Student: The target is a DRTGG domain-containing protein from Erysipelotrichaceae.

Target sequence: MRADEITGAVHAVTLHTADAGWKEKEYSAAFATDLMSDALAMIQKSPESTVLITGLCNAQVLRTAEMLDVNLVIIVRGKHLSDLDLSIADEMNISLFSTDLTMYETCGILYEKGLHGI

Starting nanobody, numbered sequentially: QVQLQESGGGTVQPGGSLKLSCSAAPEDFSRLILNGWFRQAPGQEREFVAGILKANGKTYYADSVKGRFTISRDNAMNAVYLQMNSVKAEDTAVYYCAALSADSDDYTDDLFAYWGQGTQVTVSS

Here is the predicted structure of the unmutated complex.
């Protein structure tokens, strides 16, 4: 499932985008958690094709994604990072989006479209 | 609470080698998902040295130690190691092991929740 299909399906707004070509990147799995320790423990295979879905909205999400080589993150419940935290994302190759949907709604929509768990 | 125990510190000649160990009880160690080494020289702030992620084995190094130091994790021995090669005078510091547990709350900006007491490394001729 392409990044632009994923973000479109959940009506996400852009917080930051990776390098050119981010829209065409393909994703095969998603993992949803509010605990970055769980993301670090569970995302093992193909992190570059795994979407991280979270209600956590701080710089820790960016550090965790960078460490894992996860490049697409969706923040749920309409939250936004501060401008300072977004400036850190600019140094990383991470696409970051926000949706007004809850985590369950976001996961449900994407799962029905064929983006399954890790 | 996770108790981290460093060992292997001591005096080493410039250009020499030293291996530091960081261990925990087996039940605690199996829950550690991110391990790291930090150091603090007199009059300086504590700085990152090396890190290793359990999930994929990926390693991270400060620029000052790249190519000289190697971090590794041994699940059978319940230990994380820092192999220090080609040591320099500027490597003289107290070395701390640090960890993040799978059981940690992630509501802080700090990745490392648990810290050892430190072991002294002295590089002298």
């Amino acid at each position: 499932m392409r990044a632009d299909e994923i973000t479109g399906a959940v009506h996400a707004v852009t917080l930051h985008t990776a390098d050119a070509g981010w829209k065409e990147k393909e994703y095969s799995a998603a993992f949803a958690t509010d605990l970055m320790s769980d993301a670090l423990a569970m995302i093992q295979k193909s992190p570059e094709s795994t979407v991280l879905i979270t209600g956590l909205c701080n710089a820790q999400v960016l550090r965790t994604a960078e460490m894992l080589d996860v490049n697409l993150v969706i923040i749920v419940r309409g939250k936004h990072l501060s401008d300072l935290d977004l400036s850190i994302a600019d140094e990383m190759n991470i696409s970051l989006f926000s949706t007004d949907l809850t985590m369950y709604e976001t996961c449900g929509i994407l799962y029905e479209k064929g983006l399954h768990g890790i | 609470q996770v108790q981290l125990q460093e060992s292997g510190g001591g005096t080493v000649q410039p250009g020499g080698s030293l291996k530091l160990s960081c261990s925990a009880a087996p039940e605690d160690f199996s829950r550690l998902i991110l391990n790291g080494w930090f150091r603090q020289a007199p009059g300086q702030e504590r700085e990152f040295v090396a890190g290793i992620l359990k999930a994929n084995g990926k390693t991270y190094y400060a620029d000052s130690v790249k190519g000289r130091f190697t971090i590794s994790r041994d699940n059978a021995m319940n230990a994380v190691y820092l192999q220090m090669n080609s040591v320099k005078a500027e490597d003289t510091a107290v070395y701390y092991c640090a960890a993040l547990s799978a059981d940690s709350d992630d509501y802080t900006d700090d990745l490392f929740a648990y810290w050892g007491q430190g072991t002294q490394v002295t590089v002298s001729s």

Tutor: Every structure and binding effect discussed here is a computational prediction, not a measurement.

Student: What does the swap L53P do to the starting nanobody?

Tutor: It is predicted to weaken binding. L53, in CDR2, rests against the target's L40, and with proline the model finds no reliable pose. Proline probably offers less hydrophobic reach and may also distort the backbone.

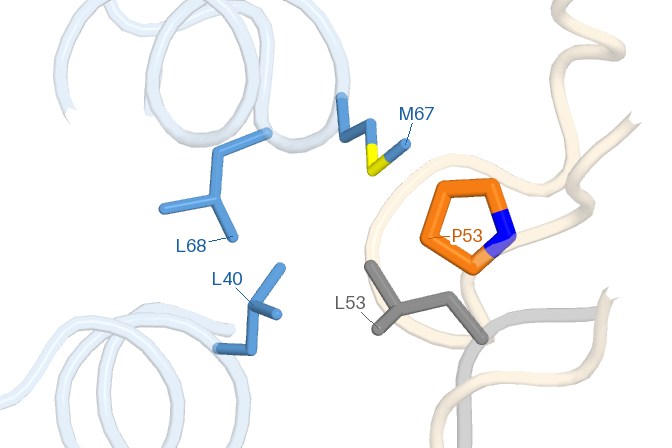
L53P is shown with the target's L40, M67 and L68, with the old side chain in gray, the new one in orange and target residues in blue. Here and below, any dashes link polar atoms that lie close in one sampled model; the discussion ignores those that don't recur across predictions.

Student: How about L34M/Y60F/S104D?

Tutor: That candidate scores below the starting design. Originally, L34 in CDR1 and Y60 in CDR2 lie against the target's M67, with Y60 also hydrogen-bonding to its backbone, while S104 in CDR3 grazes the target's S37. The candidate has no dependable pose, so I cannot tell which swap is responsible.

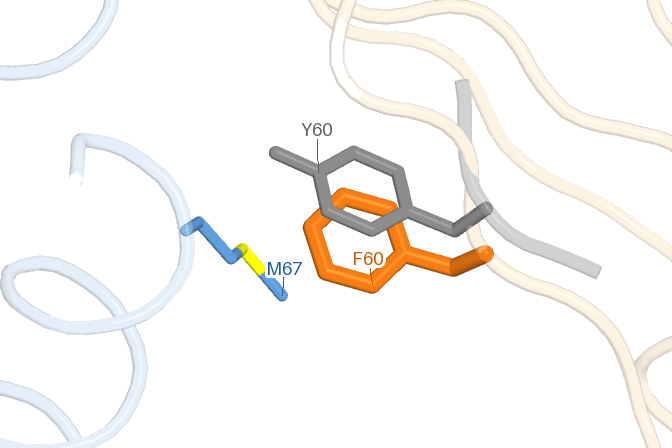
Y60F is shown beside the target's M67.

Student: And T108G, in CDR3?

Tutor: The predicted effect is positive, making this the current lead. T108 had a backbone hydrogen bond to the target's Q60, which glycine only brushes. Its neighbours gain, however: Y107 now leans on Q60 and hydrogen-bonds to the backbone of the target's M36, and L111 reaches the target's R63. Glycine's flexibility may let the loop settle more snugly.

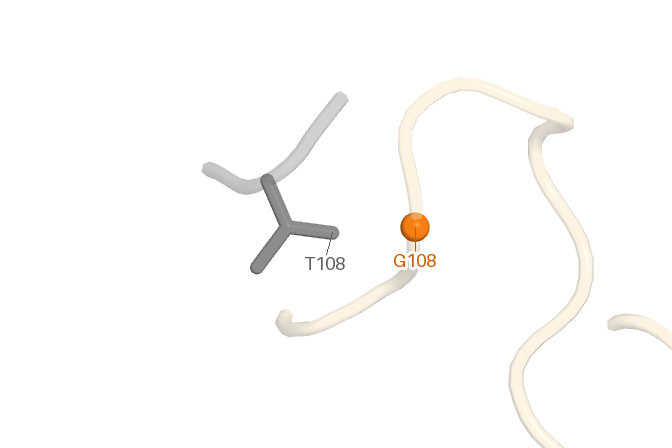
T108G is shown with the old binder laid onto the new pose and no target residue close enough to draw.

Student: What happens with F112Y?

Tutor: It scores below the current lead. Neither ring at this CDR3 position makes lasting contact with the target, so the contacts do not explain the result.

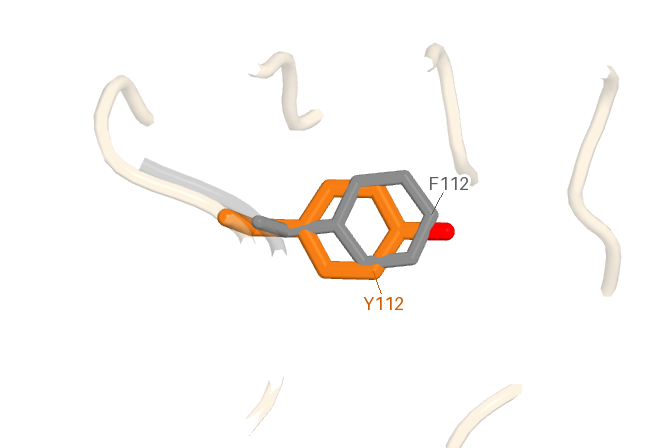
F112Y is shown with no target residue close enough to draw.

Student: What about L53E/D109Y/L111F?

Tutor: The modelled interface deteriorates sharply. In the current lead, L53 meets the target's L40, D109 skims its Q60 and R63, and L111 nestles against Q60, R63 and T64. The candidate cannot be placed with confidence. A charge beside a leucine could be costly, as could crowding from the new rings, but these possibilities cannot be separated.

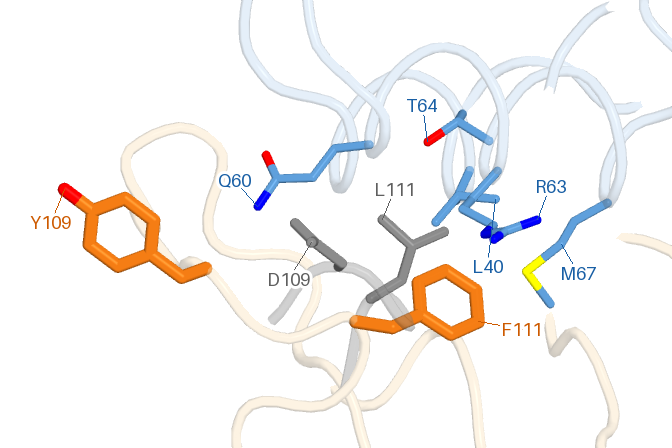
L111F and D109Y are shown near the target's L40, Q60, R63, T64 and M67, with the variant laid onto the earlier design's pose.

Student: How does Y107F fare?

Tutor: It is less likely to bind than the current lead, by the model. Y107 lies against the target's L35, M36 and Q60, hydrogen-bonding to the M36 backbone and, through its own backbone, to Q60. Phenylalanine yields no trustworthy pose. The missing hydroxyl may matter in this particular design, though there are no new contacts to check that against.

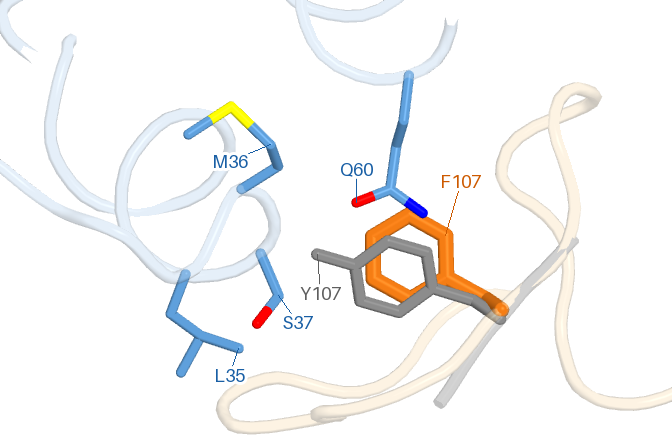
Y107F is shown with the target's L35, M36, S37 and Q60.

Student: What does A55Y/Y60L/A102I do?

Tutor: The modelled interface improves, and this becomes the current lead. In CDR2, A55 only skimmed the target's L40, I43 and Q44, whereas tyrosine settles against A41 and Q44. L60 gives up the hydrogen bond to the target's M67 backbone but presses against E66 and M67. In CDR3, A102 hardly reached the target's S37 and D38, while isoleucine meets A41.

Nearby, the binder's L53 gains the target's L68, N56 hydrogen-bonds to the Q44 backbone, and K58 lies against D69. Broader surface contact plausibly helps, but no single swap can take the credit.

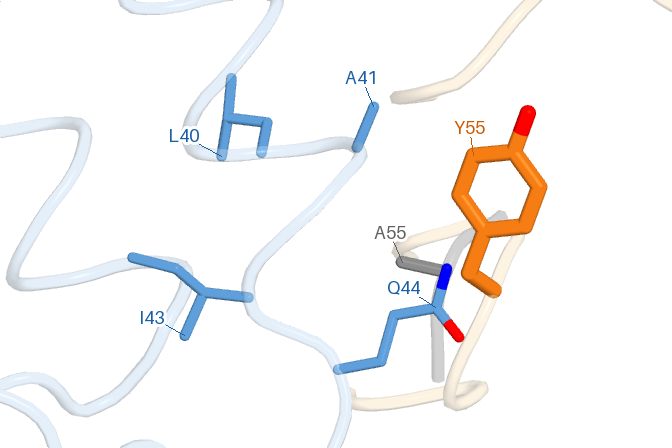
A55Y is shown with the target's L40, A41, I43 and Q44.

Student: And L53V?

Tutor: The predicted effect is strongly negative. L53 now fits against a hydrophobic cluster formed by the target's L40, M67 and L68, and valine leaves the pose unresolved. Valine is hydrophobic too, but shorter and branched nearer the backbone. Together with the proline result, this suggests the site needs leucine's reach and shape.

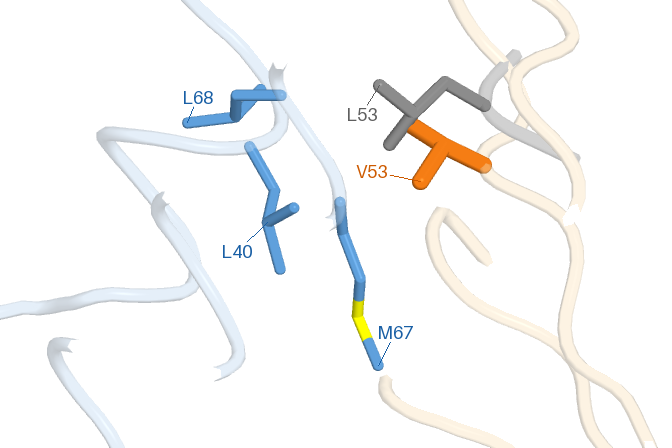
L53V is shown with the target's L40, M67 and L68.

Student: What about L100Q, in CDR3?

Tutor: This swap is predicted to weaken binding. Leucine sits against the target's S37, while the more polar glutamine only grazes S37 and L40. The binder's L34 gains contact with L40, and D106 hydrogen-bonds to the target's backbone at M36 and S37. But Y107 loses its hold on M36 and its hydrogen bond to Q60, apparently a poor trade.

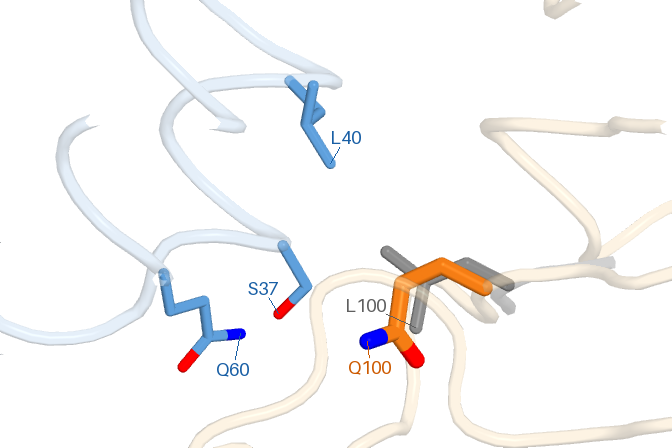
L100Q is shown with the target's S37, L40 and Q60.

Student: How does Y55S/L60Y/Y107S compare?

Tutor: It scores far below the current lead. S55 keeps the target's Q44 and hydrogen-bonds to the L40 backbone, but loses A41. Y60 recovers the bond to the M67 backbone while giving up E66. S107 has no lasting contact where tyrosine covered the target's L35, M36 and Q60.

The binder's D106 gains a bond to the S37 backbone, but L53 leaves M67 and L68, and N56 loses its bond to Q44. The new hydrogen bonds seem unable to replace the lost packing.

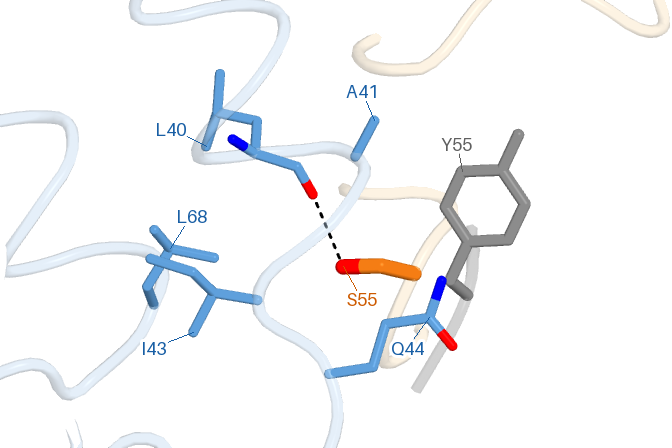
Y55S is shown with the target's L40, A41, I43, Q44 and L68.

Student: And T59M/Y107A/D109R?

Tutor: By the model, it is much less likely to bind. T59 in CDR2 brushed the target's M67, and methionine makes no stable contact. A107 retains only packing against the target's Q60. D109 lay against the target's A59, whereas arginine bonds through its backbone to R63.

CDR2 loosens too: L53 loses L68, Y55 loses A41, and N56 loses its bond to Q44. Removing the ring at 107 is a plausible cause, but that swap is not isolated.

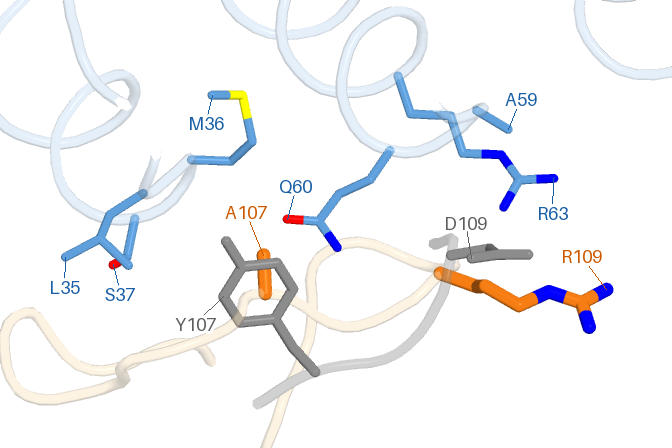
Y107A and D109R are shown with the target's L35, M36, S37, A59, Q60 and R63.

Student: What does N56K do?

Tutor: It is predicted to weaken binding greatly. N56 tucks against the target's Q44 and hydrogen-bonds to its backbone, while lysine gives no convincing pose. A compact amide suits a close backbone contact, which a long, charged side chain probably cannot reproduce.

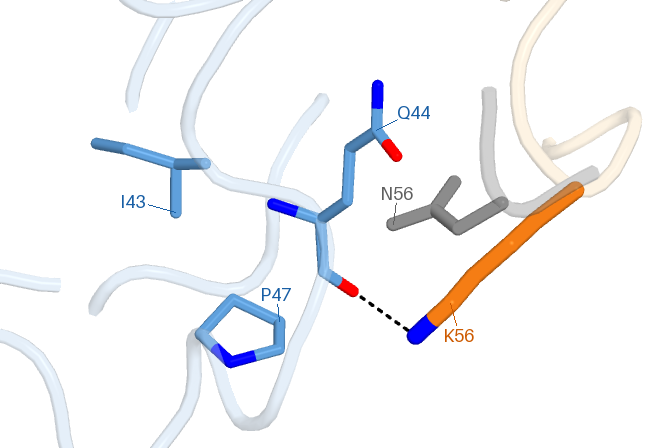
N56K is shown with the target's I43, Q44 and P47.

Student: What about G108T, restoring the original residue?

Tutor: The modelled interface deteriorates markedly. Either residue only skims the target's Q60, but the surrounding contacts shift. The binder's D109 gains a hydrogen bond to the target's N58, and D110 gains one to Q60, while Y107 loses its bond to Q60 and L111 leaves T64. Again, glycine seems to help by letting its neighbours sit well.

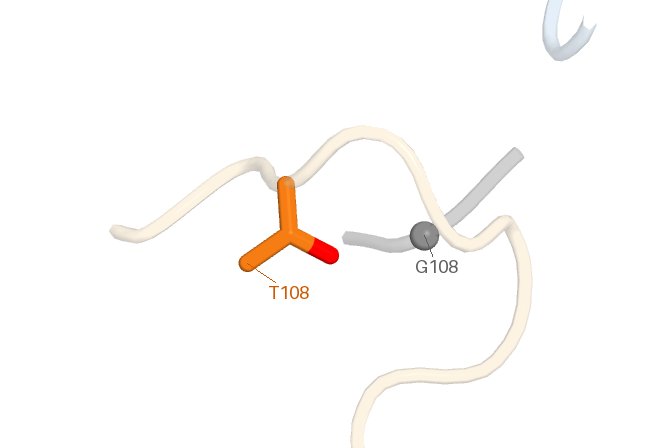
G108T is shown with the old binder laid onto the new pose and no target residue close enough to draw.

Student: How does Y107F fare on the current lead?

Tutor: Here it is predicted to strengthen binding, and it becomes the current lead. The ring loses the target's L35 and the hydrogen bond to M36, but still lies against M36 and Q60, adds S37, and keeps its backbone bond to Q60. The binder's D109 gains Q60, while I102 loses A41.

The same swap scored below its parent before A55Y/Y60L/A102I arrived. Perhaps the broader CDR2 contact now steadies the complex enough for the ring to shift without needing its hydroxyl.

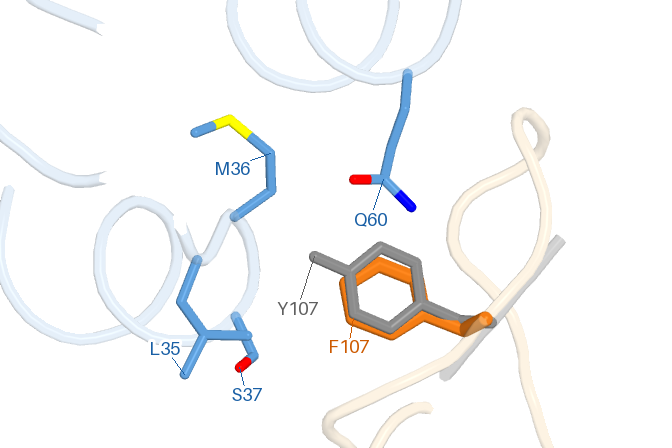
Y107F is shown with the target's L35, M36, S37 and Q60.

Student: And T59Q/S104D/F112Y?

Tutor: This candidate scores above the current lead and replaces it. The contacts do not show why: Q59 brushes the target's M67 as threonine did, D104 keeps serine's backbone hydrogen bond to the target's S37, and position 112 still makes no lasting contact. F112Y alone was unfavorable in an earlier design, so I would not assume each swap helps.

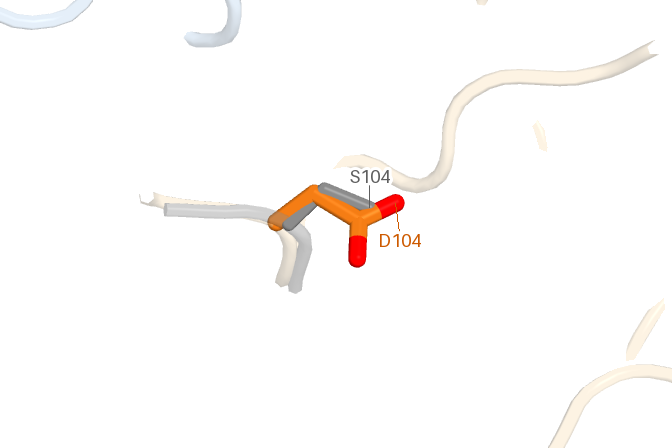
S104D is shown with no target residue close enough to draw.

Student: What happens with F107Y?

Tutor: The predicted effect is negative, and large. Tyrosine regains the target's L35 and the hydrogen bond to the M36 backbone, and the binder's G108 adds a backbone bond to Q60, but the ring leaves S37. Phenylalanine's placement may suit this design better, although the contacts hardly explain so large a drop.

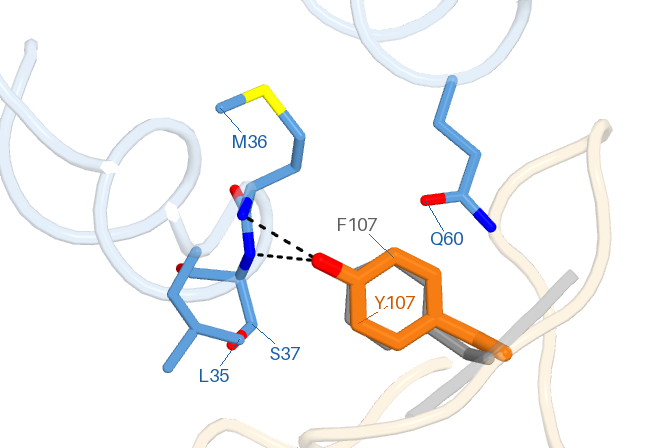
F107Y is shown with the target's L35, M36, S37 and Q60.

Student: What about I52V/Y55W/D104A?

Tutor: Binding is predicted to weaken substantially. V52 in CDR2 grazes the target's M67 as isoleucine did, and A104 keeps the backbone bond to S37. W55 holds the target's Q44 but loses A41, and the adjacent N56 loses Q44 altogether. New contacts from the binder's I33, K58 and I102 to the target's L40, M67 and A41, respectively, do not compensate. The larger ring may displace N56, though the other swaps could contribute.

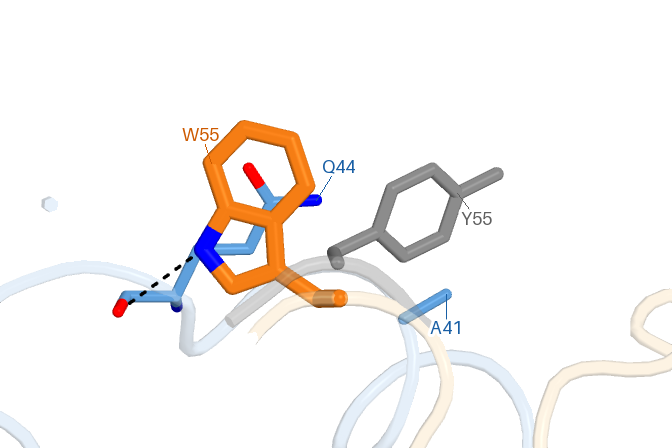
Y55W is shown with the target's A41 and Q44.

Student: And G51A/Y55L/D104S?

Tutor: It scores far below the current lead. Position 51 in CDR2 only skims the target's M67 either way, and S104 preserves the backbone bond to S37. L55 keeps the target's Q44 but not A41. The binder's K58 gains M67, while L53 loses L68 and N56 lets go of Q44. Tyrosine at 55 may help position its neighbours, but it was never swapped alone.

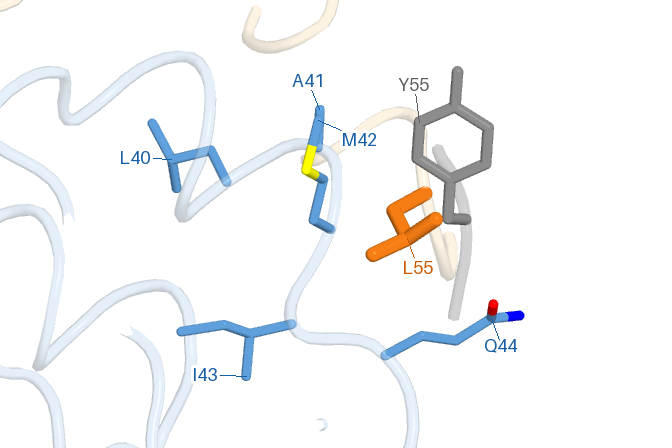
Y55L is shown with the target's L40, A41, M42, I43 and Q44.

Student: Which design is best overall?

Tutor: The one carrying A55Y/T59Q/Y60L/A102I/S104D/Y107F/T108G/F112Y. It scores far above the starting nanobody, and its interface is predicted with confidence.

Final sequence: QVQLQESGGGTVQPGGSLKLSCSAAPEDFSRLILNGWFRQAPGQEREFVAGILKYNGKQLYADSVKGRFTISRDNAMNAVYLQMNSVKAEDTAVYYCAALSIDDDDFGDDLYAYWGQGTQVTVSS

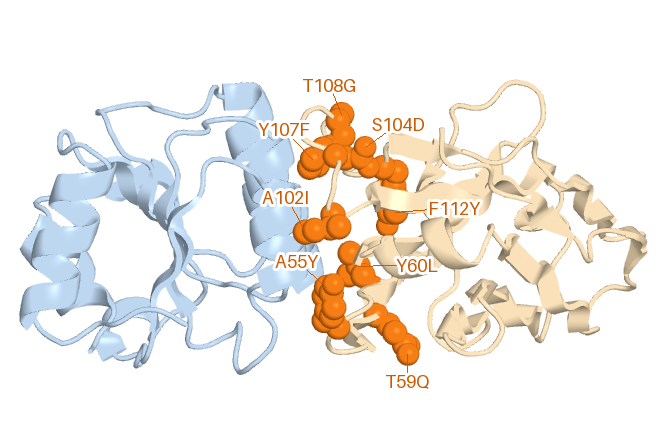
The whole final complex is shown with the target in pale blue, the binder in pale orange and the side chains that differ from the start as orange spheres.

Student: So what does this target want from a binder?

Tutor: The predictions favor hydrophobic cover over the target's L40, M67 and L68. Leucine at binder position 53 spans that cluster, with L34 and L60 also meeting M67 and K58 forming a salt bridge to the adjacent D69. Around the target's A41 and Q44, they favor tyrosine at 55 beside a compact, hydrogen-bonding asparagine at 56, with I33 against S37 and A41.

In CDR3, they favor leucine at 100 against the target's S37, an aromatic ring at 107 against M36 and Q60, and glycine at 108. Phenylalanine is the preferred ring in the later designs, though tyrosine was earlier. L111 covers the target's Q60, R63 and T64, and position 104 bonds to S37 through its backbone with any of several side chains.

The predictions argue against proline or valine at 53, lysine at 56, glutamine at 100 and threonine at 108. Less certainly, since these swaps came in groups, they discourage replacing Y55 or shrinking the ring at 107. Added hydrogen bonds repeatedly fail to make up for lost packing, and a swap's predicted effect can reverse as the design around it changes.